Side-chain chemistry at a minibinder interface with an RNA 2',3'-cyclic phosphodiesterase

A surface that mixes charged and greasy groups poses a chemical problem, because a binder must cover the nonpolar patches without stripping water from charges it cannot pair. The site examined here, on an RNA 2',3'-cyclic phosphodiesterase from Paenibacillus, was of this kind, with arginines lying among aromatic residues and methionines. All structures were computed, and every verdict on binding was a prediction from the modelled interface, not a measurement.

Target sequence: MNAADRSSVMRLFVALPLPREAAGAMLQWTQELKEHLSFRKWVHPQDYHITLQFLGDLDPEMTASVVSSLSSVAVIQKPFSLTLGKGGVFGLAASPRVMWTGVDGDLKELQVLQQRVTASMAALGLKPEERPYRPHITAARKFIDGRIPIPCLEQGPERVRFTADALVLYRTVMGASPMYEVQERAAFSG

Starting binder sequence: MRKATRSDMEAYAEEFLQLAENSGFSLRVIAELILLDFADDFDDSESIEKFKQFLKEEAGVDL

In silico complex, binder last:
């Protein structure tokens, strides 16, 4: 694919969005942490999400196929319940690469949905990830400095319970804030 | 626009590999996060595309 063809592609991923109340709890938790530490990037409240699958750079024809396939997944999916979980980090303990929140609630349903999305994308030739799915919500990236308040971080945000009721196809717009644009929303109607 | 050198790409790729060995997260998640930070440092499309190709060749990750 040449440079001109690459200029027409979009960087896409499939996710569950966070509703306003859950995003608000995430924001409140991160604002408390900002009093003690800093990261290079704090996720914008409109950008919080639970990723189901990264798709990479897709041309318009493949994007249309993805939209159609996600609609087919969504029409058989019943809404289900999730809860914000505890906080965590990964990377070096003294300089974490990512700060995240786990997800609780109907985790078996979430895993089944993720598998259906992966199978649908595989049918389009979009290869699935080889490692196990670990649902999470990224809150910040690349630690800069400060003292990590382990109890506050690990406690995580308020345990807001919310309904997962749609798949969203997001476009990553590098350099923007908010960074993610909704390309398609497919409501669950199962 | 800041262009990435091969040394810049090697540094980011080395961090990716280190995280992949020490994390339970998928390789795709880690690579995506690394790419976002690479793009913050080197914001030209040519450098970003070269880095994607570099990771594919060095780590087998198809970004």
């Amino acid at each position: 694919m040449n440079a001109a063809d690459r200029s027409s592609v979009m960087r896409l991923f499939v996710a569950l969005p966070l509703p306003r109340e859950a995003a608000g709890a995430m924001l409140q938790w991160t604002q408390e942490l900002k009093e003690h530490l800093s990261f290079r990037k704090w996720v914008h409240p409109q950008d919080y999400h639970i990723t189901l699958q990264f798709l990479g750079d897709l041309d318009p024809e493949m994007t249309a196929s993805v939209v159609s396939s996600l609609s087919s997944v969504a029409v058989i999916q019943k809404p289900f319940s999730l809860t914000l979980g505890k906080g965590g980090v990964f990377g070096l303990a003294a300089s974490p690469r990512v700060m995240w929140t786990g997800v609780d609630g109907d985790l078996k349903e979430l895993q089944v949905l993720q598998q259906r999305v992966t199978a649908s994308m595989a049918a389009l030739g979009l290869k699935p990830e080889e490692r196990p799915y670990r649902p999470h919500i990224t809150a910040a990236r690349k630690f800069i400095d400060g003292r990590i308040p382990i109890p506050c971080l690990e406690q995580g945000p308020e345990r807001v319970r919310f309904t997962a009721d749609a798949l969203v196809l997001y476009r990553t717009v590098m350099g923007a804030s908010p960074m993610y644009e909704v390309q398609e929303r497919a409501a669950f109607s199962g | 626009m800041r262009k990435a050198t091969r040394s810049d790409m090697e540094a980011y790729a080395e961090e990716f590999l280190q995280l992949a060995e020490n994390s339970g997260f998928s390789l795709r998640v880690i690579a995506e996060l690394i790419l976002l930070d690479f793009a913050d440092d080197f914001d030209d499309s040519e450098s970003i595309e070269k880095f994607k190709q570099f990771l594919k060749e060095e780590a087998g990750v198809d970004l």

The binder had 63 residues in three helices, with helix 2 making much of the contact. Each mutant was compared with the parent sequence, meaning the best design up to that point. All substitutions refer to the binder.

1. E32K was predicted to be severely damaging. In helix 2 of the parent, E32 formed a salt bridge with target R11 and rested against target F54. The lysine mutant gave no reliable bound model. Placing a positive charge beside the arginine probably turned an attraction into a repulsion.

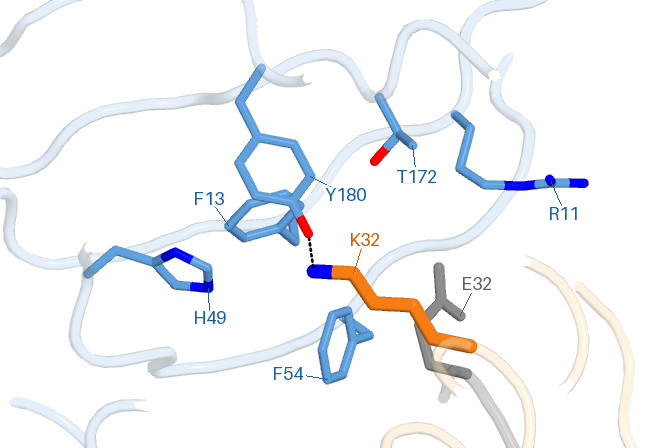
E32K near target R11 and F54, with the old side chain in gray, the new one in orange and target residues in blue. Only one of the repeated predictions is pictured each time, with dashes for its possible hydrogen bonds; a bond that most other predictions lack is treated as absent in the text.

2. The D37Y mutant was expected to be a far weaker binder. D37, also in helix 2, had been ion-paired with target R97 and R141, and with tyrosine the binder could not be placed with confidence. A bulky neutral ring was presumably a poor substitute for a compact carboxylate between these cations.

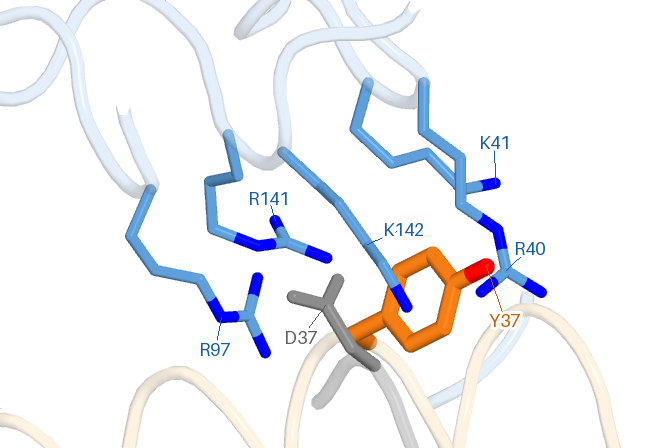
D37Y overlaid on the parent pose, with target R97, R141 and K142.

3. E32F was predicted to be highly damaging, and no dependable complex emerged. Although a phenyl ring might in principle stack with target F54, it could not replace the glutamate's polar bond to target R11. Together with E32K, this suggested that the arginine needed an acceptor here.

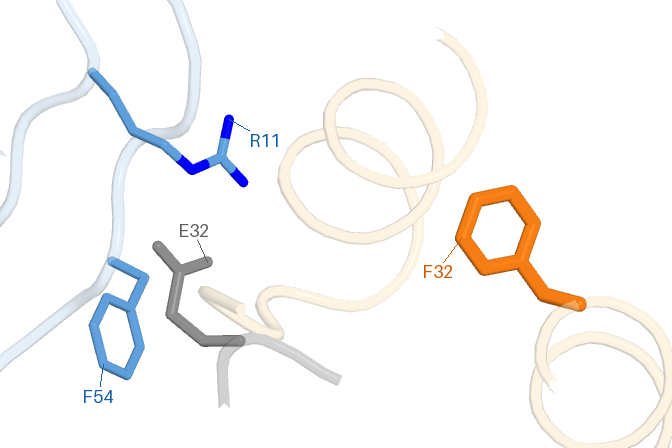
E32F overlaid on the parent pose, beside target R11 and F54.

4. E32N was predicted to be tolerated, and the parent was retained. The asparagine replaced the salt bridge to target R11 with a hydrogen bond and still touched target F54, although binder V29, I30 and L35 lost nonpolar contacts. Position 32 therefore seemed to need an oxygen able to accept a hydrogen bond, which lysine and phenylalanine lacked, more than a full negative charge.

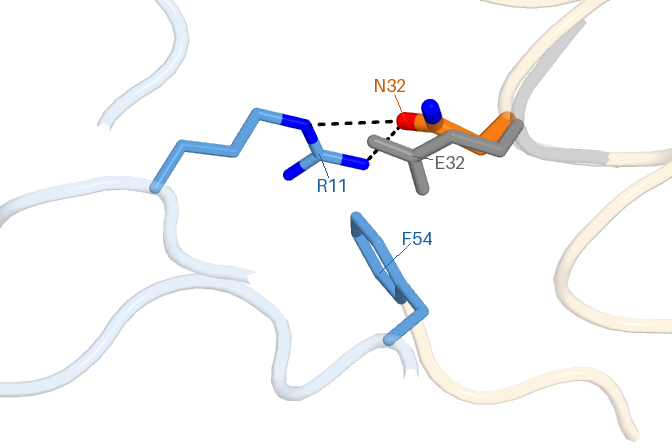
E32N with target R11 and F54.

5. R28P was expected to give a weaker binder. Near the start of helix 2, R28 lay against target F54 and hydrogen-bonded through its backbone to target E129. Proline touched both residues but lost that bond, while binder S23, I30 and D40 lost contacts with target R131, F90 and K41, respectively. These scattered losses suggested that the rigid ring had shifted how the helix was seated.

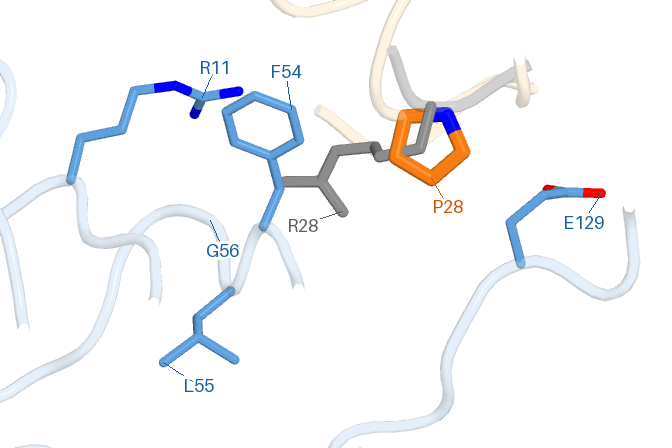
R28P among target R11, F54 and E129.

6. Together, R28E and E49R were predicted to be tolerated, but were not carried forward. E28 touched target E129 without the former backbone bond or the contact with target F54, so losing that bond was unlikely to explain the proline result alone. In helix 3, E49 had paired with target R6 while lying near the like charge of target D57, whereas R49 only grazed R6. Either neither position mattered much, or the effects cancelled.

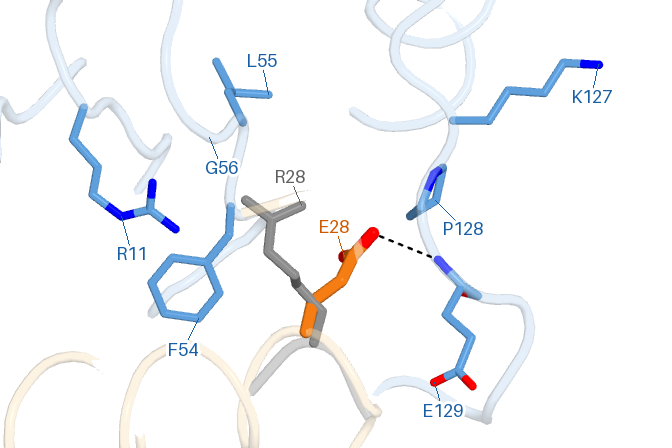
R28E with target R11, F54 and E129.

7. F25V was predicted to be tolerated, leaving the parent unchanged. From the loop between helices 1 and 2, F25 reached target F90, W100, R134 and H136. Valine retained only the F90 contact and the backbone hydrogen bond to target R131, and binder S23 and I30 also lost contacts. The full reach of the ring was apparently dispensable.

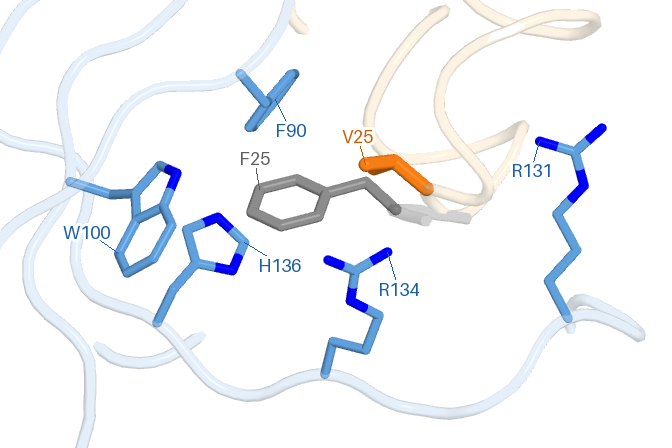
F25V with target F90, W100, R131, R134 and H136.

8. L33Y was predicted to be advantageous and became the parent sequence. In the middle of helix 2, leucine had lain against target F90, V98 and R141. Tyrosine gave up R141, kept the nonpolar contacts and added hydrogen bonds to target H136 and T138. It probably suited this spot because its ring covered the hydrophobic patch while its hydroxyl found polar partners.

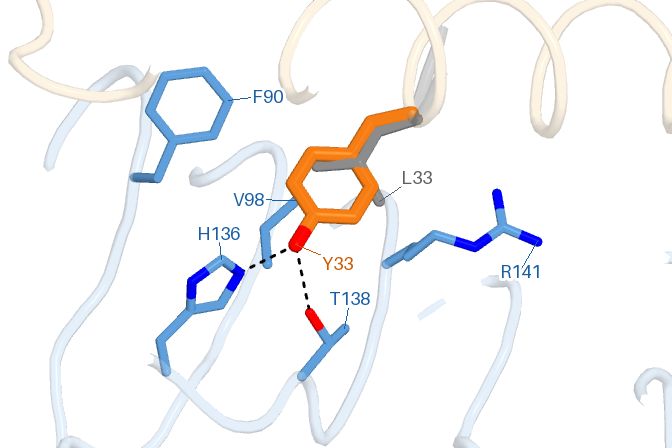
L33Y with target F90, V98, H136, T138 and R141.

9. The F25Y mutant was expected to bind about as well as the parent and was not kept. Tyrosine preserved the contacts with target F90, R134 and H136 and the backbone bond to R131, but no longer reached W100, and binder L19 lost touch with target R97. The hydroxyl gained no hydrogen bond, and the loop position again appeared permissive.

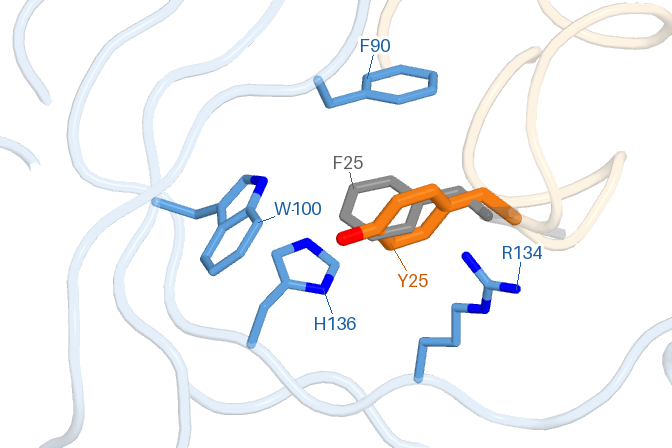
F25Y with target F90, W100, R134 and H136.

10. D37N was predicted to be severely damaging. The aspartate had formed salt bridges with target R97 and R141 and touched target K142, whereas the amide yielded no credible bound arrangement. Since asparagine is almost the same size, this result and D37Y pointed to the negative charge as the requirement. An amide had sufficed at position 32, but apparently not within this denser cluster of cations.

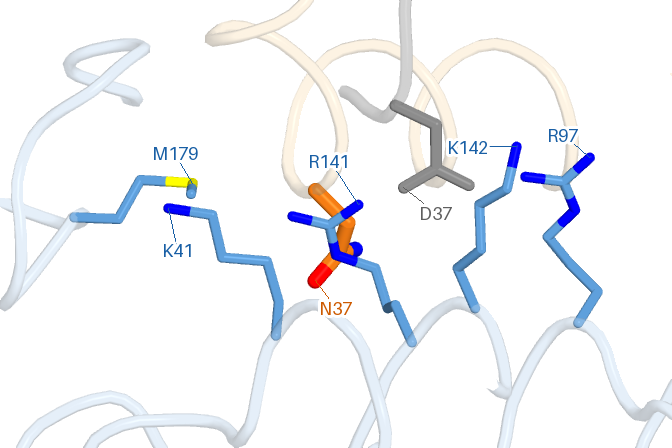
D37N overlaid on the parent pose, with target R97, R141 and K142.

11. Combining S26H with L36H was expected to produce a much weaker binder. In the loop, S26 had touched only target E129, while H26 also reached R131 and Y133 and hydrogen-bonded to the backbone of R131 and P132. In helix 2, H36 kept the leucine's neighbours, target R141, M174 and M179. The contacts did not explain the decline. A polar imidazole may have been ill suited to the methionine patch, but neither substitution was tested alone.

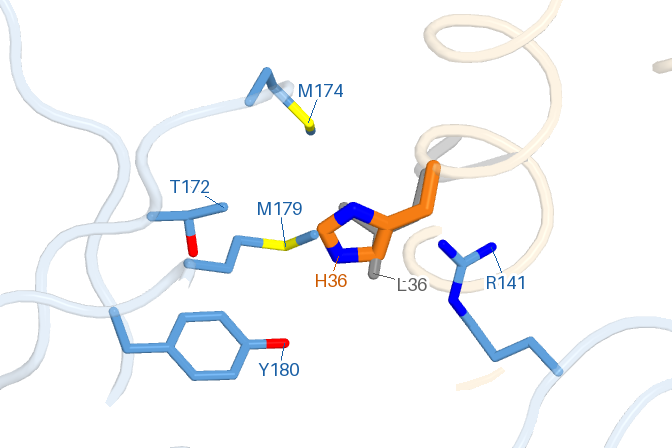
L36H with target R141, M174 and M179.

12. S26N with R28Q was predicted to be tolerated and did not displace the parent. N26 touched target E129, as serine had. Q28 stayed against target F54, losing the backbone bond to E129 but also removing a positive charge from beside target R11. As with R28E, a flexible polar residue seemed acceptable where proline had not been.

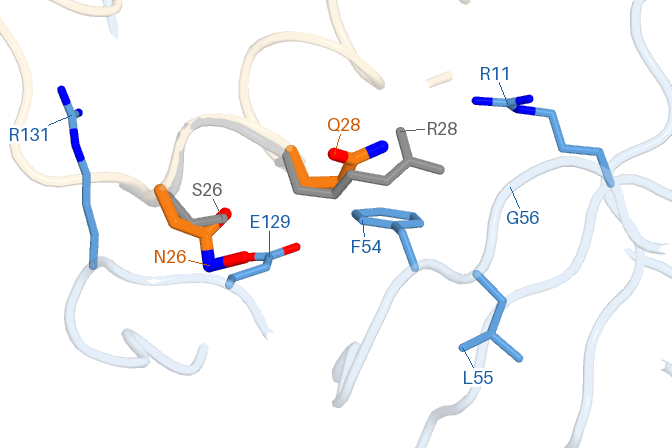
R28Q and S26N with target R11, F54, E129 and R131.

13. The pair Y12E and D41E was predicted to be tolerated, so the parent stood. In helix 1, Y12 had only brushed target R40 and K142, whereas E12 formed salt bridges with target R97 and K142. In helix 2, E41 preserved the aspartate's pairing with target R40, while binder D40 lost some contact with target K41. The added ion pairs brought no net benefit, perhaps because they barely repaid the cost of shedding water.

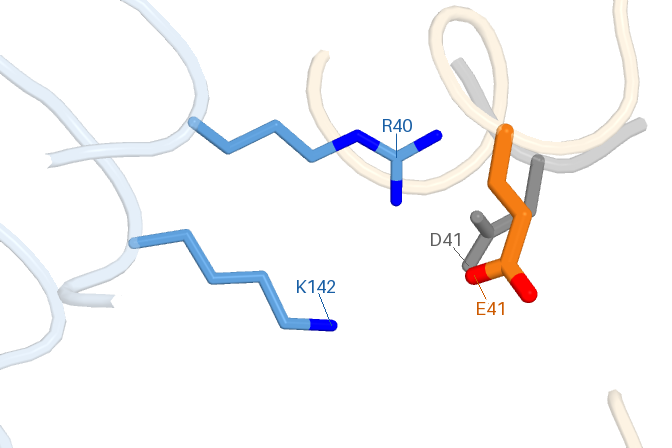
D41E with target R40 and K142.

14. The F16T mutant was expected to be a stronger binder and was adopted as the parent. Neither side chain at this helix 1 position made a persistent contact with the target. Elsewhere, binder Y33 settled against target H136 and binder I34 against target R97, while L19 left target F90, and A20 and F25 lost backbone bonds to target R131. The gain was presumably indirect, perhaps from altered packing between the binder's helices.

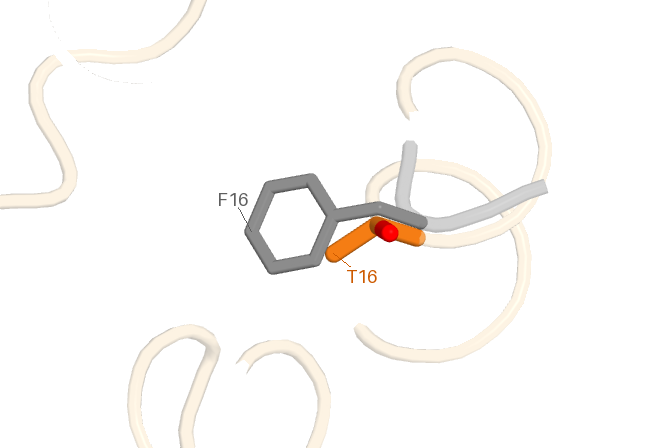
F16T, with no target residue close enough to be drawn.

15. Y33T with I34L was predicted to be advantageous, and both were kept. T33 remained against target F90 and V98 but gave up the tyrosine's contacts and hydrogen bonds with H136 and T138. Its helix 2 neighbour L34 touched target R97, as isoleucine had, and binder L19 regained target F90. The tyrosine's bonds were thus dispensable in this context. Smaller side chains at positions 16 and 33 may have let the helices settle differently, but the credit could not be divided between Y33T and I34L.

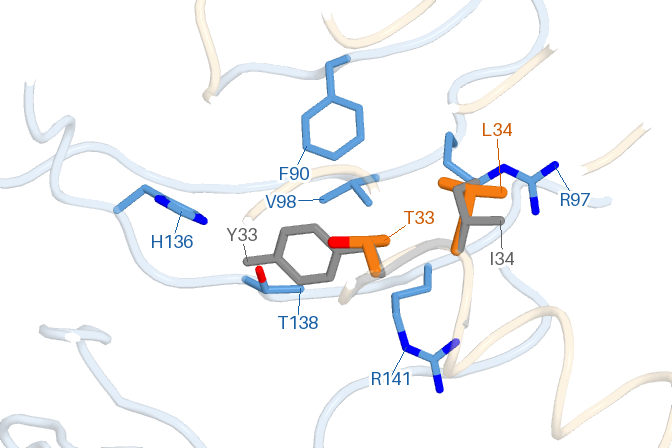
Y33T and I34L with target F90, R97, V98, H136, T138 and R141.

This last mutant was the best design overall. It differed from the start by F16T, L33T and I34L, had a confidently modelled interface and was expected to be a far stronger binder.

Final binder sequence: MRKATRSDMEAYAEETLQLAENSGFSLRVIAETLLLDFADDFDDSESIEKFKQFLKEEAGVDL

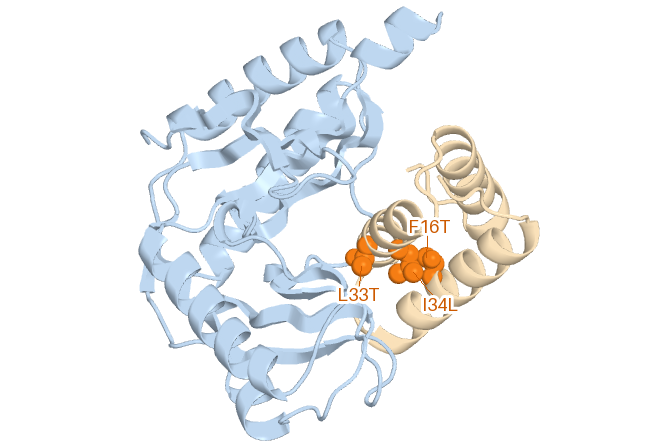
The final complex, with the target in pale blue, the binder in pale orange and the side chains that differ from the start as orange spheres.

Overall, the predictions favored a binder whose helix 2 supplied a carboxylate at position 37 for target R97 and R141, and a hydrogen-bond acceptor, glutamate or asparagine, at position 32 for target R11. Binder E15, D40 and D41 extended the charge pairing to target R97, K41, R141 and R40, although their necessity was not tested. Nonpolar contact came from binder L19, F25, I30 and T33 around target F90, and from L35, L36 and A39 at the target's methionines. Position 33 consistently covered target F90 and V98, and the preferred combination was threonine there, leucine at 34 and threonine at the non-contacting position 16. Position 25 accepted aromatic or smaller hydrophobic residues, and position 28 flexible polar ones. The predictions argued against lysine or phenylalanine at 32, loss of the charge at 37, proline at 28 and histidines at 26 and 36 together, and they did not reliably reward extra contacts for their own sake.